# Side-chain choices in a minibinder against a DUF4440 protein

The target was a DUF4440 domain-containing protein from Micrococcales.

Target sequence: MVGRMDDLTELAWRGEEALLSPGVRGSETRLRELLAPDFSEIGQSGRRWDRAEVVAALVDDIEADAEVRISERGARVISLDTVLLTYRLQFGGRTSLRSSLWRRTGESVQCFFHQGTPAARDTSSSDRISGNTLEP

Starting minibinder: QEHRYTAAELEAEIARLRREARALRARMRQLERESGGEVSLETQYRYYESLYEVQAKIIALKRELERVRAQ

Backbone model:
């Protein structure tokens, strides 16, 4: 089972990356494959969304030319069938911190919770760390 | 008063709202370019609030359209 726990995390990351892709975000069928029937989201406005609402919103509004970059990946297996993912998302000029819960469904996984929080640009780690890592 | 919107009227309003959502995104991309790729948290919250309002209207109209088409 330990190898299958690593499999769960790997499947969850692939699912998360798929949900961020324009092809999947534009496809109601693919979204319903990755989002659990009980899916809920707390959006960046603070508004709560259910699966039907998220699918409807995403299918109509693809930002196809936005650059997507995932960093600060974390994963925590919390049970035999559930993993928590955390990460920083850069989407064009916007930065957010994300968390999601993925649950095994047969041989695949579905996301049943997602939350994104807008974050200020983090410039302290790149520029200041270079200067500060040499000195106190 | 028994006025009901036709499917065509609902489709037209959904299309108008979709154009509004695209305009909001275009404005955000402009702001991103003007800020050198960094947009303030206040501007981001305003954008997401505005987009949410448009998306909520679209979702409600899509539900009404489904009801009209199912009769």
């Amino acid at each position: 089972m330990v190898g299958r726990m690593d499999d769960l995390t790997e499947l969850a990351w692939r699912g998360e990356e798929a949900l961020l892709s324009p092809g999947v975000r534009g496809s109601e069928t693919r979204l319903r494959e990755l989002l659990a029937p009980d899916f809920s989201e707390i959006g960046q406005s603070g508004r709560r969304w259910d699966r039907a609402e998220v699918v409807a919103a995403l299918v109509d509004d693809i930002e196809a030319d936005a650059e997507v970059r995932i960093s600060e990946r974390g994963a925590r297996v919390i049970s035999l069938d559930t993993v928590l993912l955390t990460y920083r998302l850069q989407f064009g000029g916007r930065t957010s911190l994300r968390s999601s819960l993925w649950r095994r469904t047969g041989e695949s996984v579905q996301c049943f919770f997602h939350q994104g929080t807008p974050a200020a640009r983090d410039t302290s780690s790149s520029d200041r760390i270079s200067g500060n890592t040499l000195e106190p | 008063q028994e006025h009901r919107y036709t499917a065509a009227e609902l489709e037209a309003e959904i299309a108008r709202l979709r154009r509004e959502a695209r305009a909001l995104r275009a404005r955000m991309r402009q702001l991103e370019r003007e800020s050198g790729g960094e947009v303030s948290l206040e501007t981001q919250y305003r954008y997401y609030e505005s987009l949410y309002e448009v998306q909520a209207k679209i979702i409600a109209l899509k539900r009404e359209l489904e009801r009209v088409r199912a009769q």

All structures and binding effects described here were computed, and none was measured.

## The binder's loop and the flanking helices

Benchmarked against the starting design, the Glu38→Pro variant ranked about equally for predicted binding. In the binder's loop, either side chain rested against target Arg121, suggesting that this contact did not need a negative charge. The starting design remained the current lead.

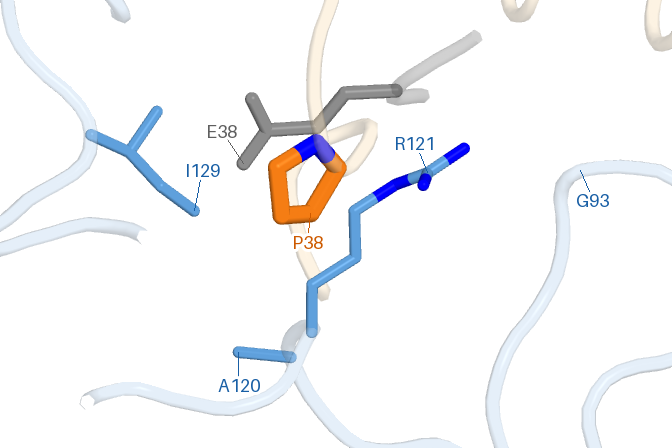
Glu38→Pro, with the old side chain in gray, the new one in orange, and target Gly93, Ala120 and Arg121 in blue. Only one of the repeated predictions is pictured each time, with dashes for its possible hydrogen bonds; the description keeps to bonds found in a majority of the models.

Glu32→Ser was predicted to be neutral for binding and was not kept. On the binder's first helix, Glu32 had hydrogen-bonded to the backbone of target Gly93 and formed a salt bridge with target Arg94. Serine preserved the hydrogen bond without the charge pair, which therefore seemed dispensable.

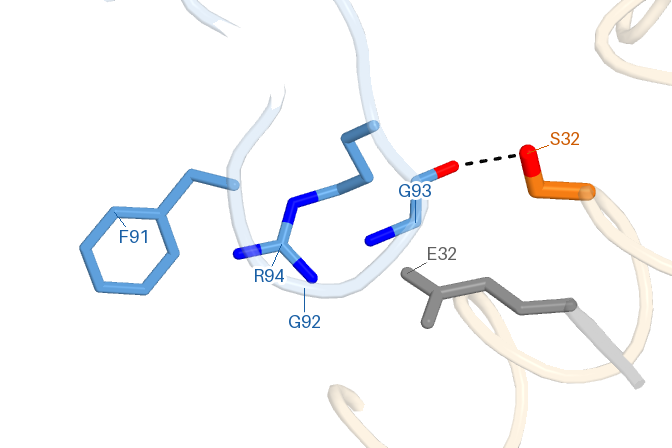
Glu32→Ser beside target Phe91, Gly92, Gly93 and Arg94.

With Gln44→Tyr, predicted affinity fell below that of the current lead. Binder Gln44, on the second helix, had only grazed target Thr95, Pro118 and Ala119. The ring may have been too bulky there, but the complex could not be modelled reliably, so the cause stayed uncertain.

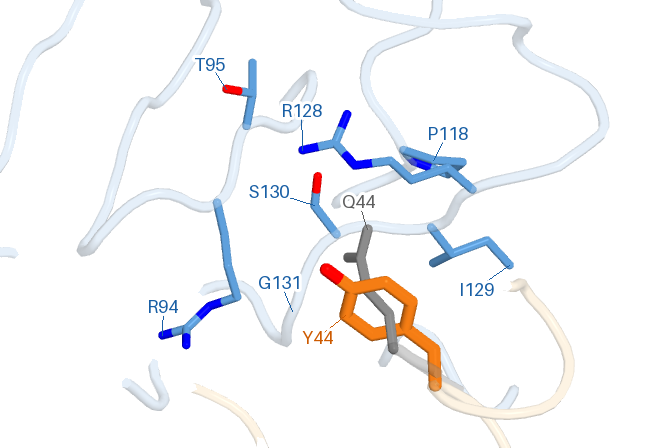
Binder Gln44→Tyr with target Arg94, Thr95 and Pro118.

The Tyr48→Leu variant underperformed the current lead in modelled binding. One helical turn further along, binder Tyr48 had lain against target Gln44, Ser45 and Arg94, hydrogen-bonding to the glutamine and the arginine. Leucine offers neither a ring nor a hydroxyl, and the variant had no dependable placement on the target. Either feature of tyrosine could have mattered.

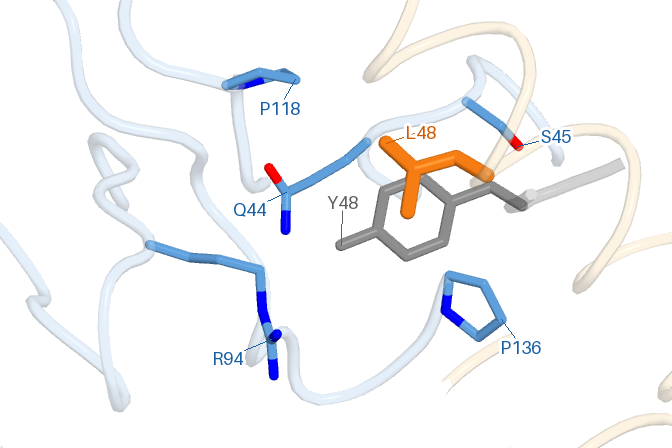
Tyr48→Leu with target Gln44, Ser45, Arg94 and Pro118.

## The surface around target Trp49

Compared with the current lead, the Ile59→Val variant ranked higher for predicted binding. Ile59, on the binder's second helix, had touched target Trp49 and Glu53. The smaller valine left the tryptophan and settled against Glu53, Ala56 and Ala57 of the target's helix, while binder Lys62 gained a hydrogen bond to the backbone of target Ala56. Trimming the side chain may have let the helices fit together better. This variant became the current lead.

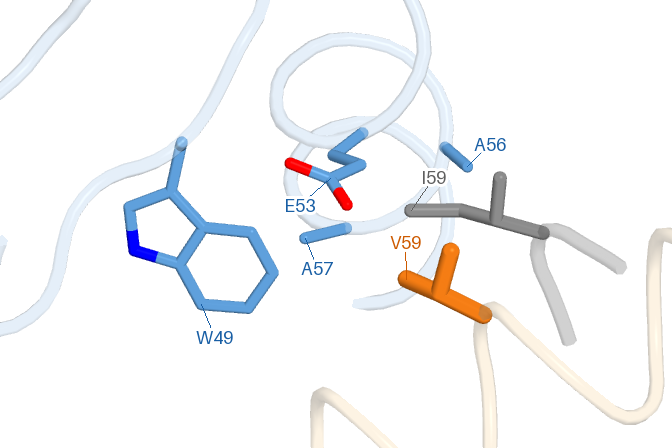
Ile59→Val among target Trp49, Glu53, Ala56 and Ala57.

Val59→Asn was predicted to be strongly detrimental to binding. Asparagine touched only target Glu53, and the binder shifted. Binder Lys62 lost its new hydrogen bond and binder Tyr48 left target Pro118, although binder Glu32 and Tyr45 gained contacts. A polar amide was probably a poor partner for the target's alanine methyl groups, and valine stayed.

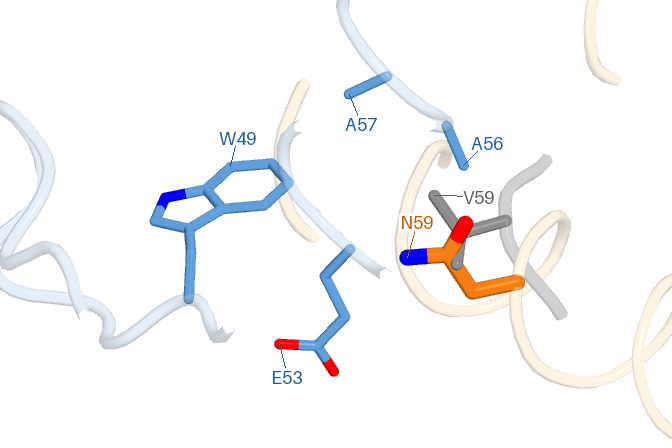
Val59→Asn facing target Trp49, Glu53, Ala56 and Ala57.

With Tyr52→Glu, computed affinity improved over the current lead. Midway along the second helix, binder Tyr52 had leaned on target Arg47 and Trp49. Glutamate nestled against target Gly43, Ser45 and Trp49, hydrogen-bonding to that serine and to the backbone of target Gln44. Binder Gln44 also gained hydrogen bonds to the backbone of target Thr95 and Ala119, while binder Tyr48 and Gln55 lost some packing. A carboxylate is a strong hydrogen-bond acceptor, which plausibly suited this target loop. Glu52 joined Val59 in the current lead.

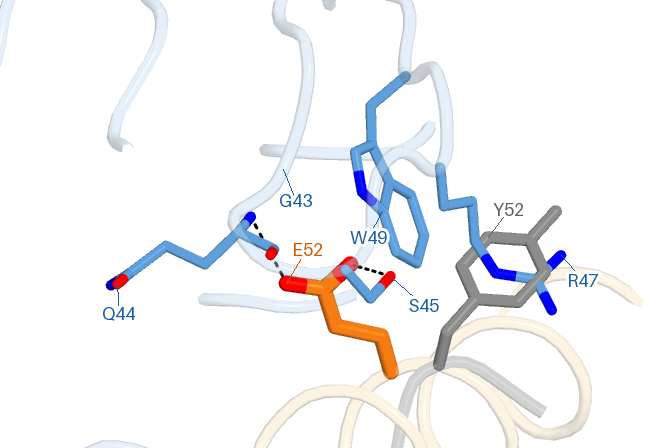
Tyr52→Glu with target Gly43, Gln44, Ser45, Arg47 and Trp49.

The Glu52→Leu variant's predicted binding fell far short of the current lead's. No trustworthy bound arrangement emerged, so its contacts could not be read. Leucine's side chain cannot reproduce glutamate's hydrogen bonds to the target loop, a likely reason for the drop.

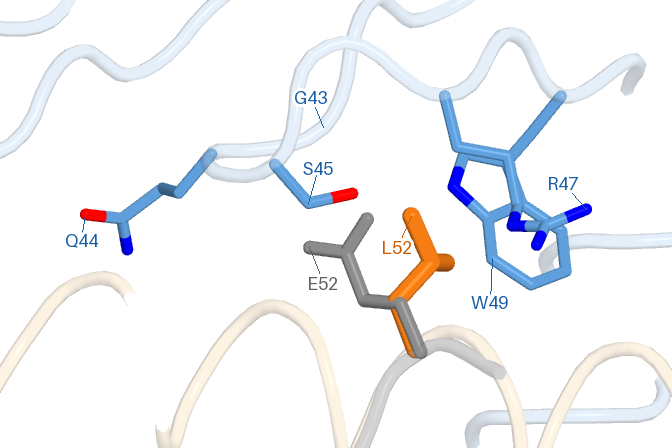
Glu52→Leu laid onto the earlier design's pose, near target Gln44, Ser45 and Trp49.

## The target's helix and the neighbouring Ser45 loop

Set against the current lead, the variant combining Ile58→Arg and Val59→Phe ranked higher for predicted binding. On the second helix, binder Ile58 had scarcely reached target Asp60, whereas arginine formed a salt bridge with it. Binder Phe59 spanned target Trp49, Glu53 and Ala56, giving up valine's contact with target Ala57.

Elsewhere, binder Glu52 added a hydrogen bond to the backbone of target Ser45, binder Gln55 returned to target Trp49, and binder Lys62 lost its links to target Ala56 and Asp60. Charge pairing and aromatic packing could each have helped, but this variant did not separate them. Both mutations were carried forward.

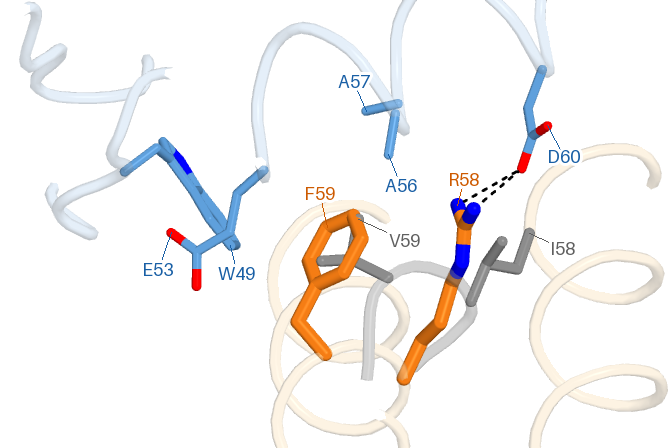
Ile58→Arg and Val59→Phe with target Trp49, Glu53, Ala56, Ala57 and Asp60.

Arg58→Lys was expected to weaken binding relative to the new lead. Lysine still paired with target Asp60, and binder Lys62 regained its own salt bridge there, so the contacts did not readily explain the decline. Arginine's longer reach and flat guanidinium group may have offered better geometry.

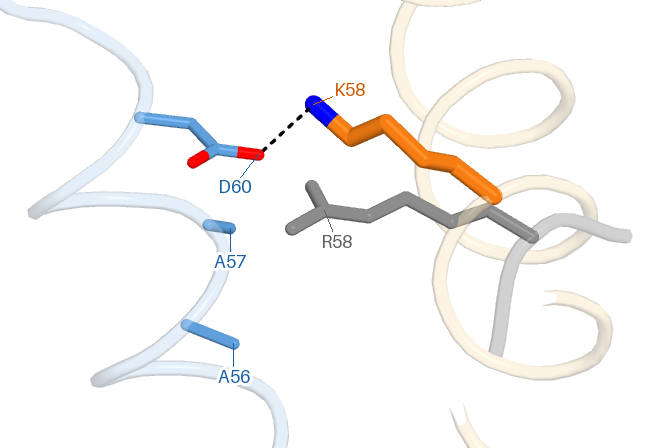
Arg58→Lys near target Ala56, Ala57 and Asp60.

With Glu52→Ile, modelled affinity dropped far below that of the current lead. The binder adopted a different pose, in which isoleucine met target Trp49, Glu53 and Ala56 and the hydrogen bonds from this position to target Gln44 and Ser45 were gone. As with leucine, a hydrocarbon side chain seemed unable to anchor the binder at that loop.

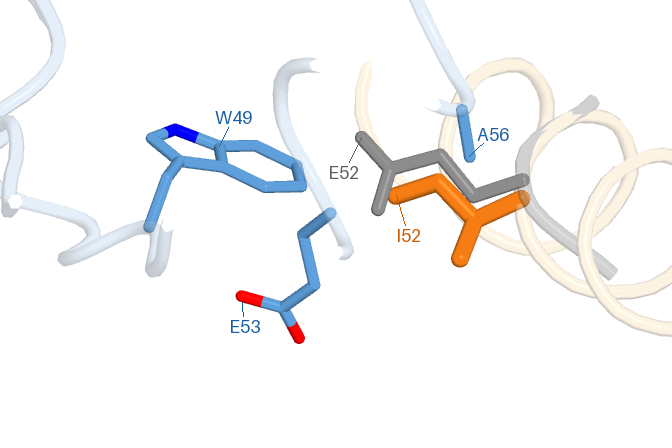
Glu52→Ile with the old binder laid onto the new pose, beside target Trp49, Glu53 and Ala56.

## From the binder's loop along its second helix

The Glu38→Trp variant roughly matched the current lead in predicted binding and was set aside. Tryptophan kept the contact with target Arg121 and added one with target Gln90, to no evident benefit. Together with the proline result, this suggested a tolerant loop position.

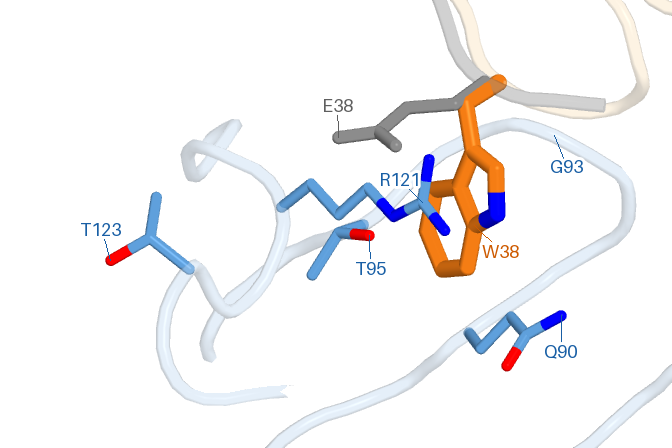
Glu38→Trp near target Gln90, Gly93, Thr95 and Arg121.

Benchmarked against the current lead, the variant carrying Leu41→Val and Phe59→Trp ranked lower for predicted binding. Early in the second helix, valine retained leucine's contacts with target Pro118 and Ala119 and added target Ala120. Binder Trp59 kept target Glu53 and Ala56 but exchanged target Trp49 for Ala52. Losing the aromatic contact may have hurt, though neither mutation could be blamed alone.

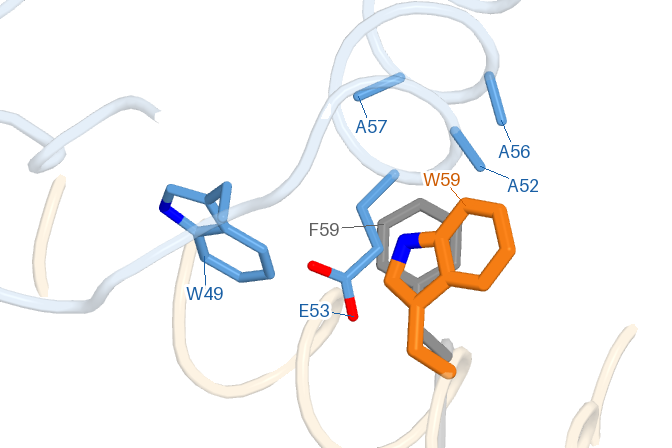
Phe59→Trp among target Trp49, Ala52, Glu53, Ala56 and Ala57.

Glu49→Gln was computed to be neutral for binding and was not adopted. Both side chains merely brushed target Ser45 from the second helix, so removing the charge probably disturbed little.

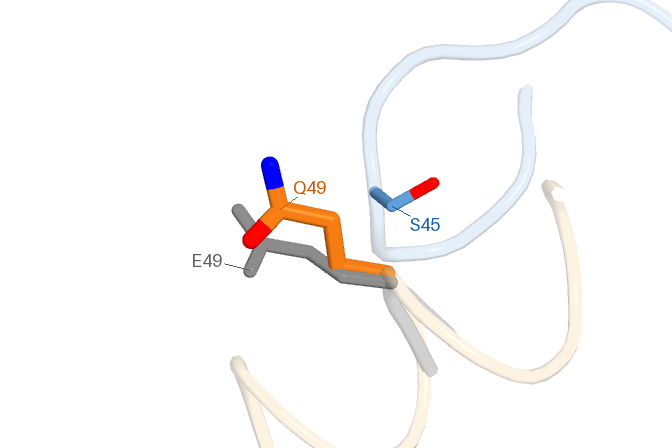
Glu49→Gln beside target Ser45.

## The acidic patch around target Asp60

With Arg58→Met, predicted affinity diminished versus the current lead. Methionine, long but uncharged, made only a glancing contact with target Asp60 in place of the salt bridge. Binder Arg25 also lost target Asp61, and binder Gln55 left target Trp49. New contacts, including binder Lys62 pairing with target Asp60 and binder Tyr47 bonding to target Glu63, apparently did not compensate. Arginine stayed.

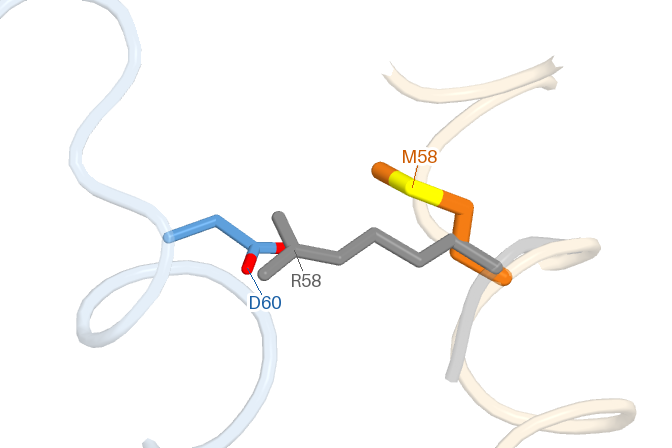
Arg58→Met near target Asp60, with the old binder laid onto the new pose.

The Arg25→Gln variant's modelled binding paralleled that of the current lead. On the first helix, binder Arg25 had formed a salt bridge with target Asp61. Glutamine instead hydrogen-bonded to that aspartate and to the backbone of target Ile62, while binder Arg22 picked up a salt bridge with target Asp60. These exchanges may have balanced out, and the lead was unchanged.

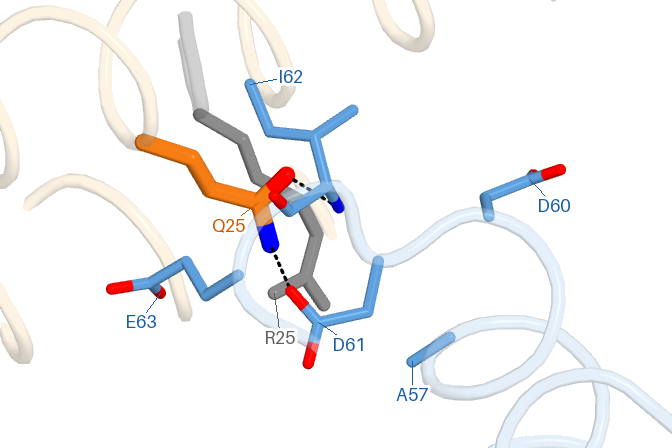
Arg25→Gln with target Asp60, Asp61, Ile62 and Glu63.

Against the current lead, the Arg18→Val variant ranked about equally for predicted binding and was not kept. This first-helix position lost its salt bridge and now hardly reached target Asp60, while binder Arg25 gained a hydrogen bond to the backbone of target Ala57. Binder Arg18 thus seemed less important than binder Arg58, although they paired with the same aspartate.

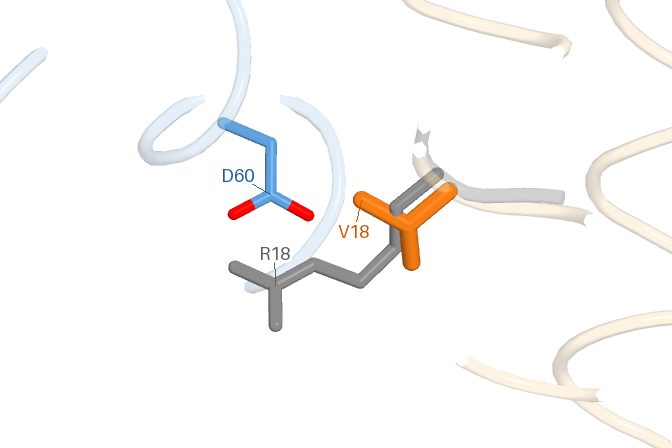
Arg18→Val beside target Asp60.

## The contact face of the second helix

Glu52→Gln was predicted to be detrimental to binding relative to the current lead. Glutamine still lay against target Ser45 and Trp49, but it hydrogen-bonded to target Arg47 instead of target Gln44 and Ser45. Binder Gln44 lost its bond to the backbone of target Thr95, and binder Tyr48 repacked. Although similar in size, the neutral amide apparently could not replace the carboxylate as an acceptor at the target loop.

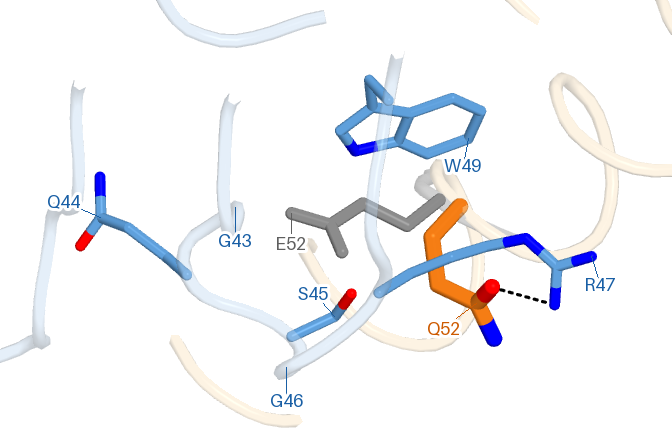
Glu52→Gln with target Gln44, Ser45, Arg47 and Trp49.

With Tyr47→Gln and Phe59→Asn together, computed affinity fell below that of the current lead. Binder Tyr47 had rested on target Arg94, to which glutamine now made a hydrogen bond. Binder Asn59 bonded to the backbone of target Glu53 but surrendered phenylalanine's packing, and binder Glu32 and Val39 lost their bonds to the backbone of target Gly93. The decline agreed with the earlier asparagine result, although either mutation could have contributed. Neither was kept.

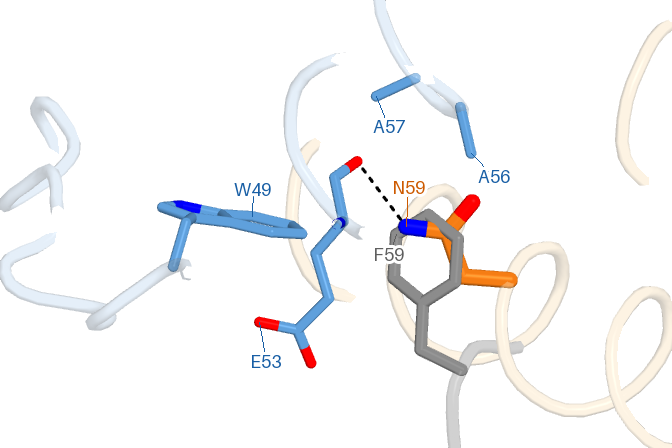
Phe59→Asn facing target Trp49, Glu53, Ala56 and Ala57.

## The whole interface

The best design differed from the start by Tyr52→Glu, Ile58→Arg and Ile59→Phe. It ranked far above the start for predicted binding, and its interface was modelled with confidence.

Final minibinder: QEHRYTAAELEAEIARLRREARALRARMRQLERESGGEVSLETQYRYYESLEEVQAKRFALKRELERVRAQ

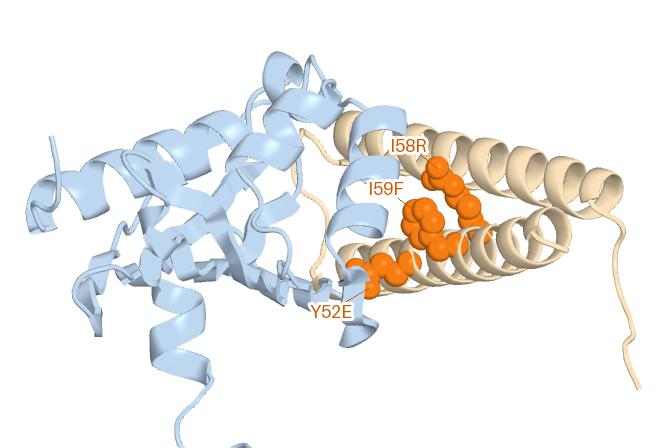
The final complex, with the target in pale blue, the binder in pale orange, and side chains that differ from the start as orange spheres.

The predictions favored a binder anchored through its second helix. At binder position 52 they preferred glutamate, which hydrogen-bonded to the target's Gln44–Ser45 loop, and at 58 they preferred arginine, paired with target Asp60. Position 59 suited a nonpolar side chain against the target's helix: valine beat isoleucine, and phenylalanine, which also reached target Trp49, did best in combination with Arg58. Tyrosine at binder position 48 and glutamine at 44, both beside target Arg94, were worth retaining. Binder positions 18, 25, 32, 38 and 49 tolerated the substitutions tried.

The predictions weighed most heavily against leucine or isoleucine at binder position 52 and asparagine at 59. They also disfavored tyrosine at 44, leucine at 48 and methionine at 58, and even such close substitutes as glutamine for Glu52 and lysine for Arg58.